# Editing a nanobody against a Methylopila DUF3168 protein

A phenylalanine sits on a strand of this DUF3168 domain-containing protein from unclassified Methylopila, just before a loop that carries a leucine between two aspartates. The starting nanobody was modelled across both features.

Target: MSAELALQRHVVAALRSAPGVTSLVPATNIADEHGRPERFPAIRLGESASFPADLDESFHDLVSFDVVVWSASAGTGEAKTIAAAIRAALPVGIWRVPGLRHCRAKIAGQHVTRDAAKDTVRAVVAFDVVAQS

Starting nanobody: EVQLAESGGGLVEPGGSLRLSCAASGRTSSIERIGWGRQAPGKQRELVATINSKGTKKYVDSVKGRFTISRDNAKNTVYLQMNSLKPEDTAVYYCNALFRTRGHRLGQSWGQGTQVTVSS

The predicted pose of the binder on its target:
């Protein structure tokens, strides 16, 4: 199982089992599905990429991926609140991921985009994970 | 995005030296790590030396003490000084950069490569 797939499964499971997240977004609306959701608010996994880690971390991969919040609220507050809950449920540091020996995660950044034409807000929380298989 | 152009490869005798250059262009301020990989015939491409945005340099064990990576920020150029070259250093050398896209996600660029041949 690739480091990307193992991390994807872990992130979805962690978010679905975190009361701070599921009180804001129903667990059934947290998924690895692409495109605009039919129900709001939603959490989706976004784009990802995997690269060899730096030289002092042999047999490690650097996985870069997004967790995307979709909100139909008029302002950005709902999306930002959900993004904060995601950061609390996926904290910086060591992750215990089934199928991987060692994972260290950090948050690379966050940004919020409004789509006024479609009355939606997206908040993207970007993660970097160094993962040993 | 980030574009990379290598130069400086060639043929050299064992014990000799070469200096590789990599000119970076495009969104060069977004580069978080830049360096060199190499691919010997019949082998997988491996990283050799890297320098990150904080100036931290790292090397694969087989080149420590012989290779030095450096950066000229004014020219957006990274150099690999290769001393005490051995036949096993023979490979195509590629410049490599990790950079941040506009959405904070990482992207990667490789150059076209420059041949280094070490033989008597």
């Amino acid at each position: 199982m690739s480091a990307e797939l193992a991390l994807q499964r872990h992130v979805v499971a962690a978010l679905r089992s975190a009361p701070g997240v599921t009180s804001l977004v129903p667990a059934t609306n947290i998924a690895d599905e692409h495109g605009r959701p039919e129900r709001f608010p939603a959490i989706r996994l976004g784009e990802s990429a995997s690269f060899p880690a730096d030289l002092d971390e042999s047999f490690h991969d650097l996985v870069s991926f997004d967790v995307v919040v979709w909100s139909a609220s008029a302002g950005t507050g709902e999306a930002k609140t959900i993004a904060a809950a995601i950061r609390a449920a996926l904290p910086v540091g060591i992750w215990r991921v089934p199928g991987l020996r060692h994972c260290r995660a950090k948050i690379a950044g966050q940004h919020v985009t409004r789509d006024a034409a479609k009355d939606t807000v997206r908040a993207v929380v970007a993660f970097d994970v160094v993962a040993q298989s | 995005e980030v574009q990379l152009a290598e130069s400086g490869g060639g043929l050299v005798e064992p014990g000799g030296s070469l200096r590789l250059s990599c000119a970076a262009s495009g969104r060069t301020s977004s580069i978080e790590r830049i360096g060199w990989g190499r691919q010997a015939p019949g082998k997988q491409r491996e990283l050799v030396a890297t320098i990150n945005s904080k100036g931290t340099k790292k090397y694969v064990d087989s080149v420590k003490g012989r290779f030095t990576i450096s950066r000229d920020n004014a020219k957006n150029t990274v150099y690999l000084q290769m001393n005490s070259l051995k036949p096993e250093d023979t490979a195509v050398y590629y410049c490599n950069a990790l950079f941040r896209t506009r959405g904070h996600r990482l992207g990667q660029s490789w150059g076209q490569g420059t041949q280094v041949t070490v033989s008597s």

Structures and outcomes alike were computed, not measured, with each mutant judged by its predicted interface. Numbering is sequential along each chain and follows no antibody scheme. Each mutant was built on the working design, the best so far, and compared with it.

## 1. T50L/R100W/R105Y

This mutant ranked far lower. In the nanobody's CDR2, Thr50 had hydrogen-bonded to target Asp54. In CDR3, Arg100 had formed a salt bridge with target Asp128, and Arg105 had rested against Glu47 and Ser64. The replacements removed a hydroxyl and two positive charges facing acidic residues, and no reliable pose emerged.

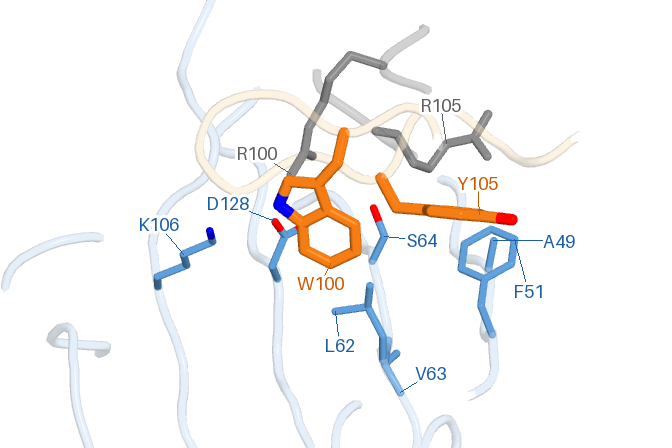
R105Y and R100W laid onto the earlier pose near Ser64 and Asp128, with old side chains gray, new ones orange and target residues blue. The close-ups each come from a single predicted structure, whose polar contacts are dashed; the text goes by what most predictions agree on, which may be fewer bonds.

## 2. K58W/R100H/H104E

Predicted affinity decreased sharply. Lys58 in CDR2 had bridged target Asp54 and Asp56, while His104 in CDR3 had lain against Gly109 and Gln110. The mutant could not be placed with confidence. Trading two basic residues for largely neutral ones and adding an acid probably suited this aspartate-rich site poorly.

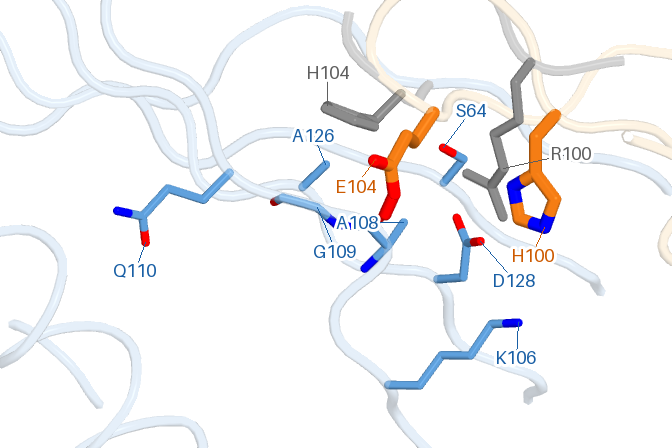
H104E and R100H near target Gly109, Gln110 and Asp128.

## 3. K58R/R100K/G103N

These edits were predicted to weaken binding greatly. Both basic positions kept their charge, yet the pose became uncertain. The salt bridges may depend on side-chain length and shape, or the cost may have come from replacing flexible Gly103, which had only grazed the target from CDR3.

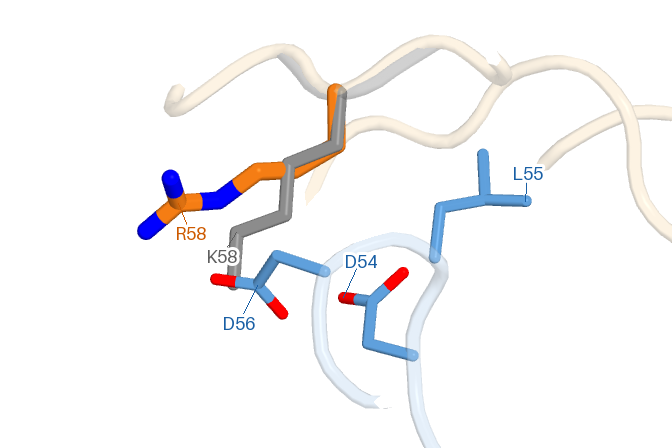
K58R laid onto the earlier pose beside target Asp54, Leu55 and Asp56.

## 4. R100V/R105L

The pair ranked far below the working design, with no dependable pose. Valine and leucine cannot pair with the carboxylates of target Asp128 and Glu47, so lost charge complementarity is a plausible cause.

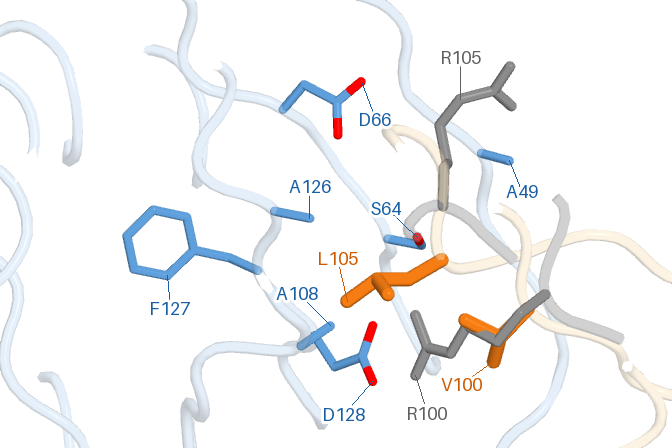
R105L and R100V laid onto the earlier pose near target Ser64, Asp66 and Asp128.

## 5. K58H/Y59I/H104A

This mutant was predicted to bind much worse. Histidine is shorter than Lys58 and mostly uncharged, a poor partner for the loop's aspartates. Neighbouring Tyr59 had only brushed target Leu55, and alanine took away the ring that met Gly109 and Gln110. The prediction settled on no clear arrangement.

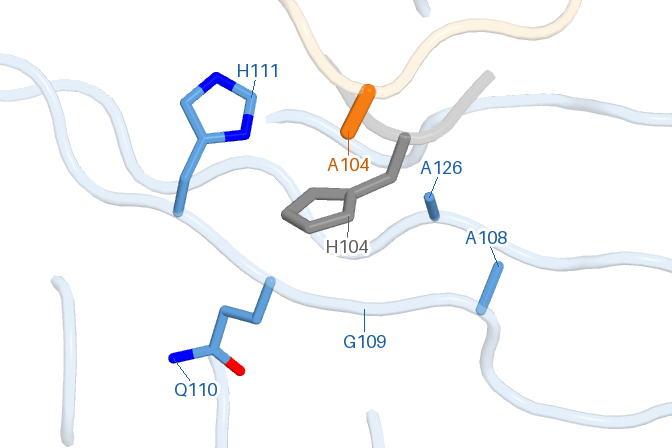
H104A laid onto the earlier pose beside target Gly109, Gln110 and His111.

## 6. T50K/L98Y

Predicted affinity fell steeply. Lysine might seem a natural partner for target Asp54, but it is much longer than the threonine that bonded there. Tyrosine likewise enlarged Leu98, a CDR3 residue nestled against target Phe51. Either could have crowded the interface, though no pose was firm enough to tell.

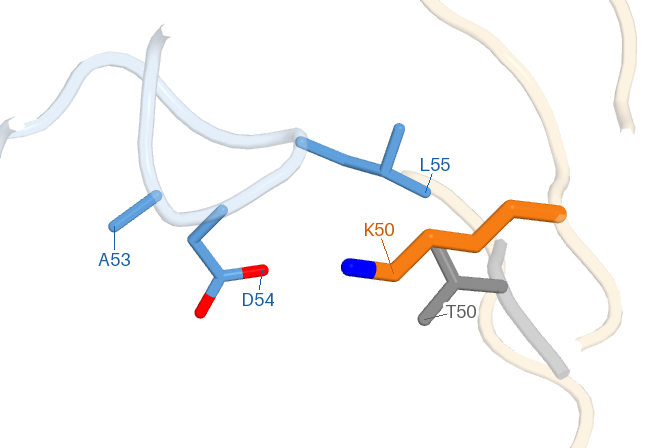
T50K beside target Ala53, Asp54 and Leu55.

## 7. K58N/H104G/L106F

The mutant ranked much lower and had no convincing pose. Asparagine gave up the salt bridges of Lys58, and glycine removed the side chain at 104. Leu106 in CDR3 had fitted against target Phe51, Leu62 and Ser64, with a backbone hydrogen bond to the serine. A rigid ring may not fit that space.

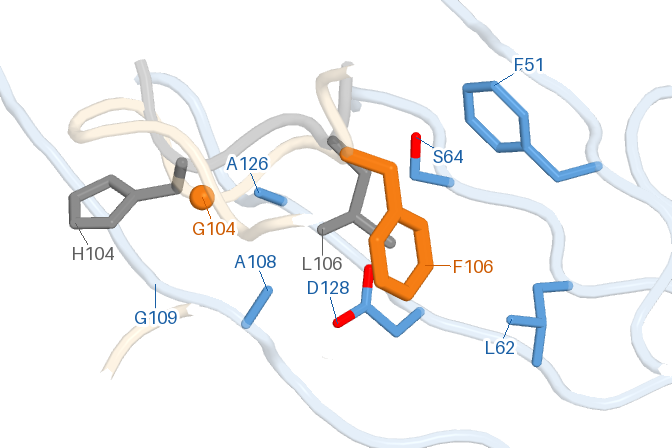
L106F and H104G near target Phe51, Leu62, Ser64 and Gly109.

## 8. L106F/G107I/Q108V

Binding was predicted to weaken severely, and the placement was again uncertain. All three CDR3 residues had faced target Phe51, Gly107 only lightly. The replacements were all hydrophobic, but two adjacent beta-branched residues may have restricted the backbone, and the bulky Phe106 was present again.

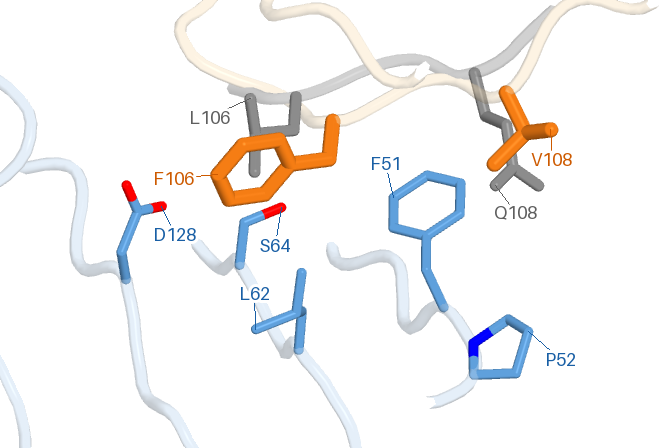
L106F and Q108V around target Phe51, Leu62 and Ser64.

## 9. G103N/R105Y

This pair ranked far lower, without a trustworthy pose. Gly103 had skimmed target Asp66, His111 and Ala126, and Arg105 had lain against Glu47. With Lys58 and Arg100 both intact, the loss suggests that the arginine's charge or the local loop shape also mattered.

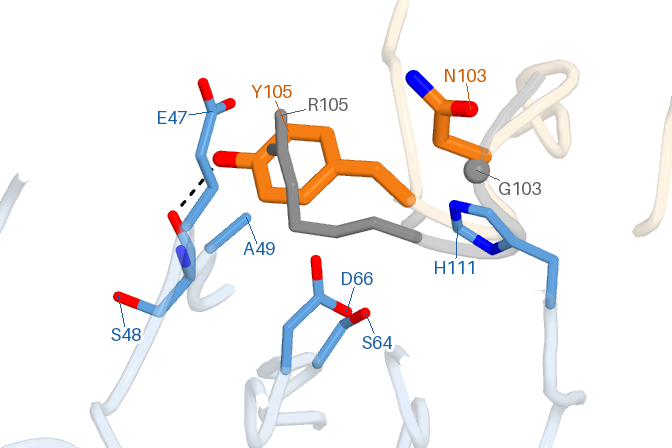
R105Y and G103N near target Glu47, Ser64, Asp66 and His111.

## 10. T50I/H104G

Predicted affinity increased, and this mutant became the working design. Ile50 exchanged the hydrogen bond to target Asp54 for hydrophobic contact with Leu55. Gly104 lost the histidine's packing and only skirted Ala108 and Ala126.

Elsewhere in the nanobody, Arg33 in CDR1 moved from target Asp54 to a hydrogen bond with the Pro52 backbone. Lys58 left Leu55, Lys64 gained a salt bridge with Asp56, and Glu32 came close to the like charge of Asp128. Covering Leu55 is an appealing explanation, but neither edit was tested alone.

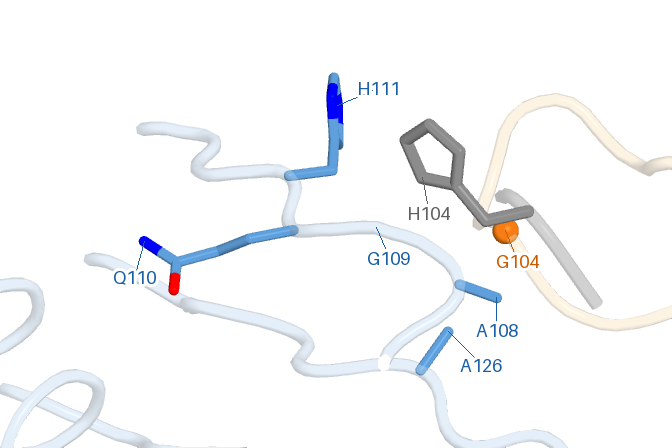
H104G beside target Ala108, Gly109, Gln110 and Ala126.

## 11. K58D/Y59M/Q108W

The mutant was predicted to bind far worse, and its position was unresolved. Lys58 had lain against target Asp54, where an aspartate would be expected to meet repulsion. Methionine replaced a marginal contact with Leu55 and Asp56, and tryptophan added considerable bulk where Gln108 had met Phe51.

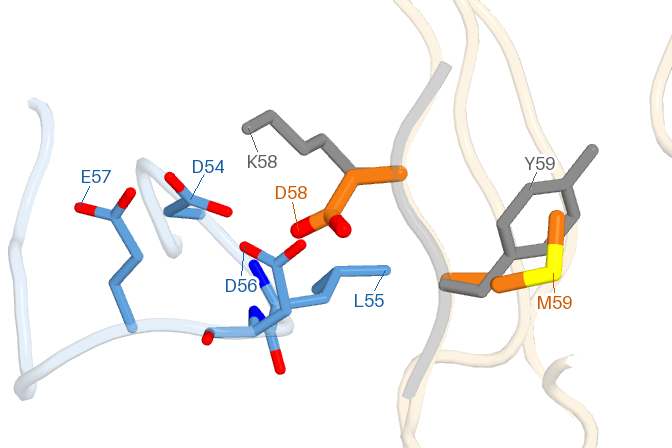
K58D and Y59M laid onto the earlier pose beside target Asp54, Leu55 and Asp56.

## 12. K58Y/G103F/G104I

These edits ranked far lower, with no credible pose. Tyrosine removed the positive charge beside target Asp54. Two CDR3 glycines that had hardly reached the surface around Ala126 also became bulky residues, possibly preventing the loop from turning as before.

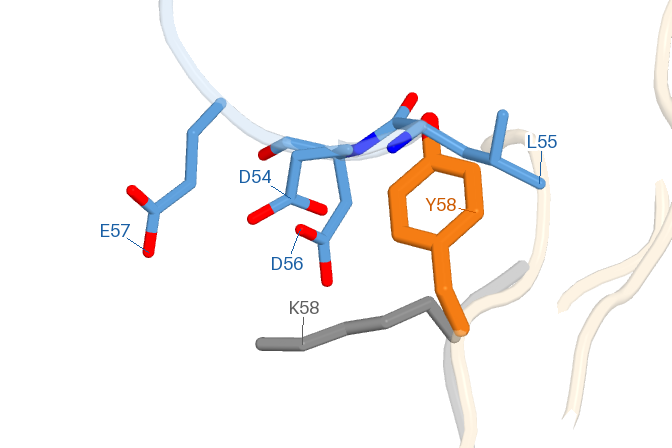
K58Y laid onto the earlier pose beside target Asp54, Leu55 and Asp56.

## 13. G104L/G107E/Q108Y

This mutant ranked higher, and all three edits were carried forward. Where glycine had offered almost nothing, Leu104 packed against target Gly109, Gln110 and Ala126, plausibly covering the room left by the small glycine and alanine. Tyr108 kept the contact with Phe51, now with an aromatic ring, while Glu107 stayed peripheral. Nanobody Arg105 drew away from Ser48 and Ser64. The gain belongs to the combination.

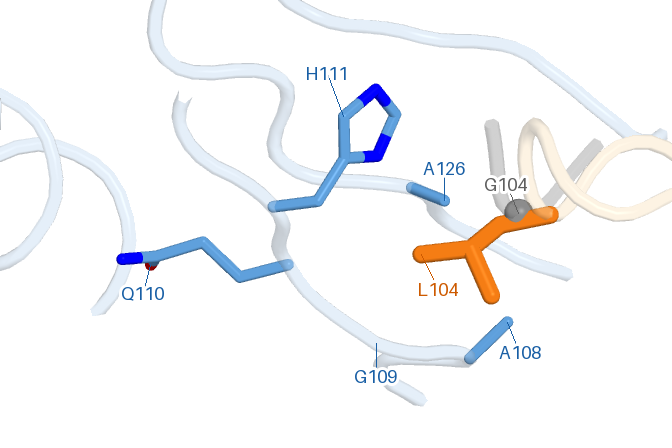
G104L against target Gly109, Gln110 and Ala126.

## 14. Y59V/L98I/L104F

Predicted affinity decreased, though the mutant still had a defined pose. Val59 only brushed target Leu55, and Ile98 still met Phe51. Phe104 kept Gly109 and Gln110 but traded Ala126 for Ala108, while nanobody Arg105 regained Ser64. These modest shifts do not clearly explain the drop, although leucine may fit better at 98 or 104.

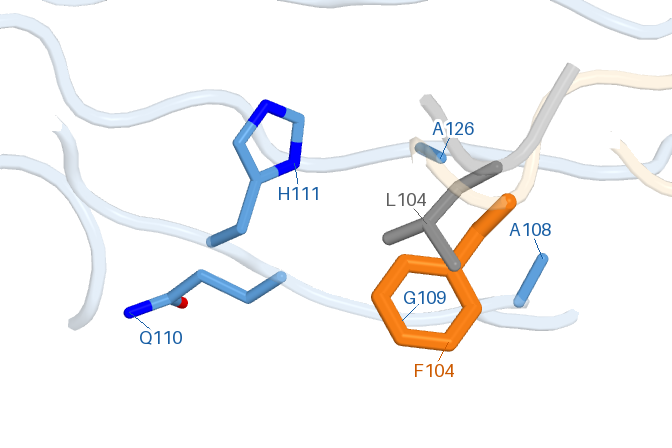
L104F beside target Ala108, Gly109, Gln110 and Ala126.

## 15. E32Q/Y59F/G103T

The edits were predicted to strengthen binding, giving a new working design. Gln32 made no steady contact, but it removed the negative charge that CDR1 had held near target Asp128. Thr103 turned a glancing contact into a backbone hydrogen bond with His111, which Leu104 now also touched. Phe59 remained marginal beside Leu55.

Relieved repulsion and the new bond may have outweighed the losses: nanobody Val60 left Leu55, Arg105 lost a salt bridge with Asp66, and Leu106 lost its backbone bond to Ser64.

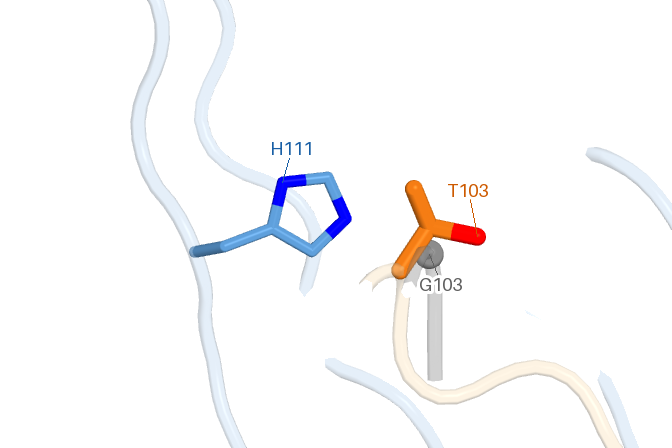
G103T beside target His111.

## 16. R100M/L106G

The pair ranked much lower and could not be positioned reliably. Methionine offers some of arginine's length but no charge for target Asp128. Glycine removed the side chain that had covered Phe51, Leu62 and Ser64. Either loss could have loosened CDR3.

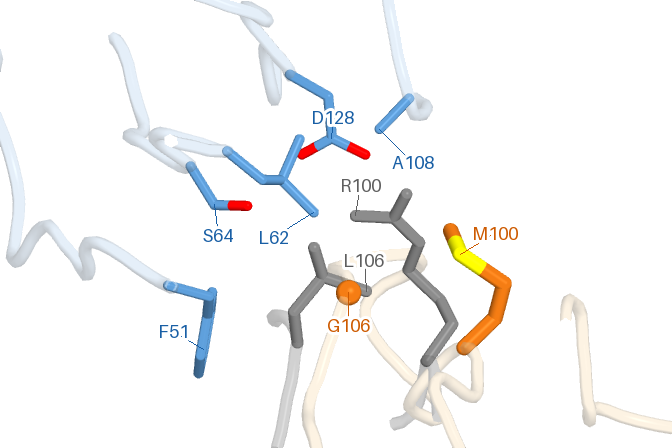
L106G and R100M near target Phe51, Leu62, Ser64 and Asp128.

## 17. R33N/R100S/L104I

Predicted affinity dropped heavily, leaving the pose in doubt. Asparagine and serine are probably too short to keep the arginines' links to the target's Pro52 backbone and Asp128. Isoleucine branches nearer the backbone than leucine and may have sat differently against Gly109, Gln110, His111 and Ala126.

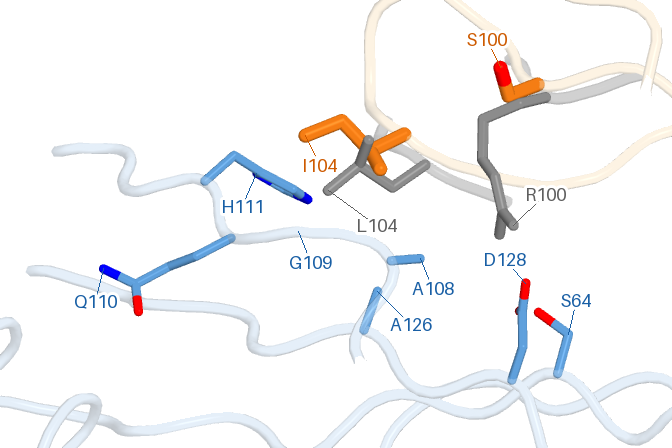
L104I and R100S laid onto the earlier pose near target Gln110, Ala126 and Asp128.

## 18. R33M/I50Y/F59Q

This mutant was predicted to bind much worse, with no settled pose. Methionine's side chain cannot donate the hydrogen bond that Arg33 made to the target's Pro52 backbone. Tyrosine may have been too large where Ile50 met Leu55, while glutamine replaced a ring that had scarcely reached that leucine.

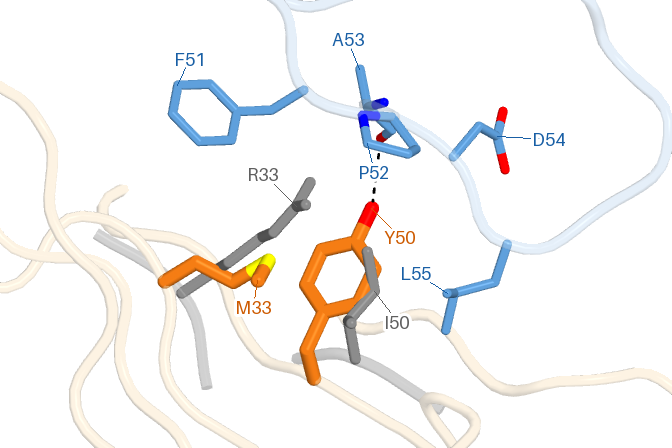
I50Y and R33M near target Pro52, Asp54 and Leu55.

## The final design

Mutant 15 was the best overall, ranking far higher than the start with a confidently predicted interface. It carried E32Q/T50I/Y59F/G103T/H104L/G107E/Q108Y.

Final nanobody: EVQLAESGGGLVEPGGSLRLSCAASGRTSSIQRIGWGRQAPGKQRELVAIINSKGTKKFVDSVKGRFTISRDNAKNTVYLQMNSLKPEDTAVYYCNALFRTRTLRLEYSWGQGTQVTVSS

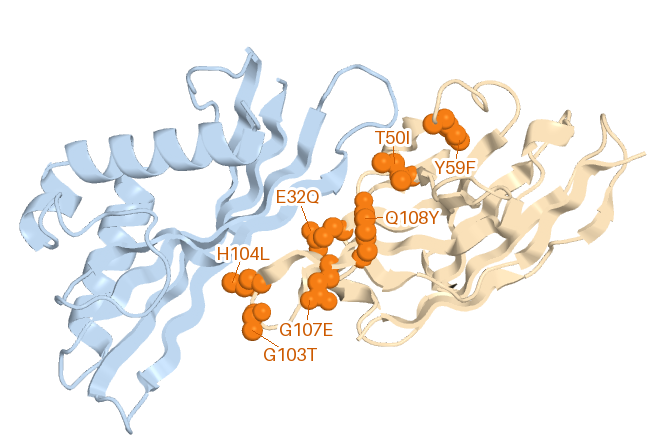
The final complex, with the target pale blue, the nanobody pale orange and side chains that differ from the start as orange spheres.

## What this target wants

The predictions favor hydrophobic cover at three places. Target Phe51 was met by nanobody Leu98, Leu106 and Tyr108, and target Leu55 by Ile50 and framework Leu47. Leu104 lay across Gly109, Gln110, His111 and Ala126.

They also favor positive charges opposite the target's acids: nanobody Lys58 with Asp54, Arg100 with Asp128, and Arg105 with Glu47. Every mutant that changed one of these ranked far lower, even the one that kept the charges. Hydrogen bonds completed the interface, from Arg33 to the target's Pro52 backbone and through a backbone link between Thr103 and target His111.

The modelled results argue against acidic side chains facing Asp54 or Asp128, aromatic rings at nanobody positions 50 and 106, and stripping the side chain from 106. Every mutant combined several edits, so these preferences remain inferences about individual positions.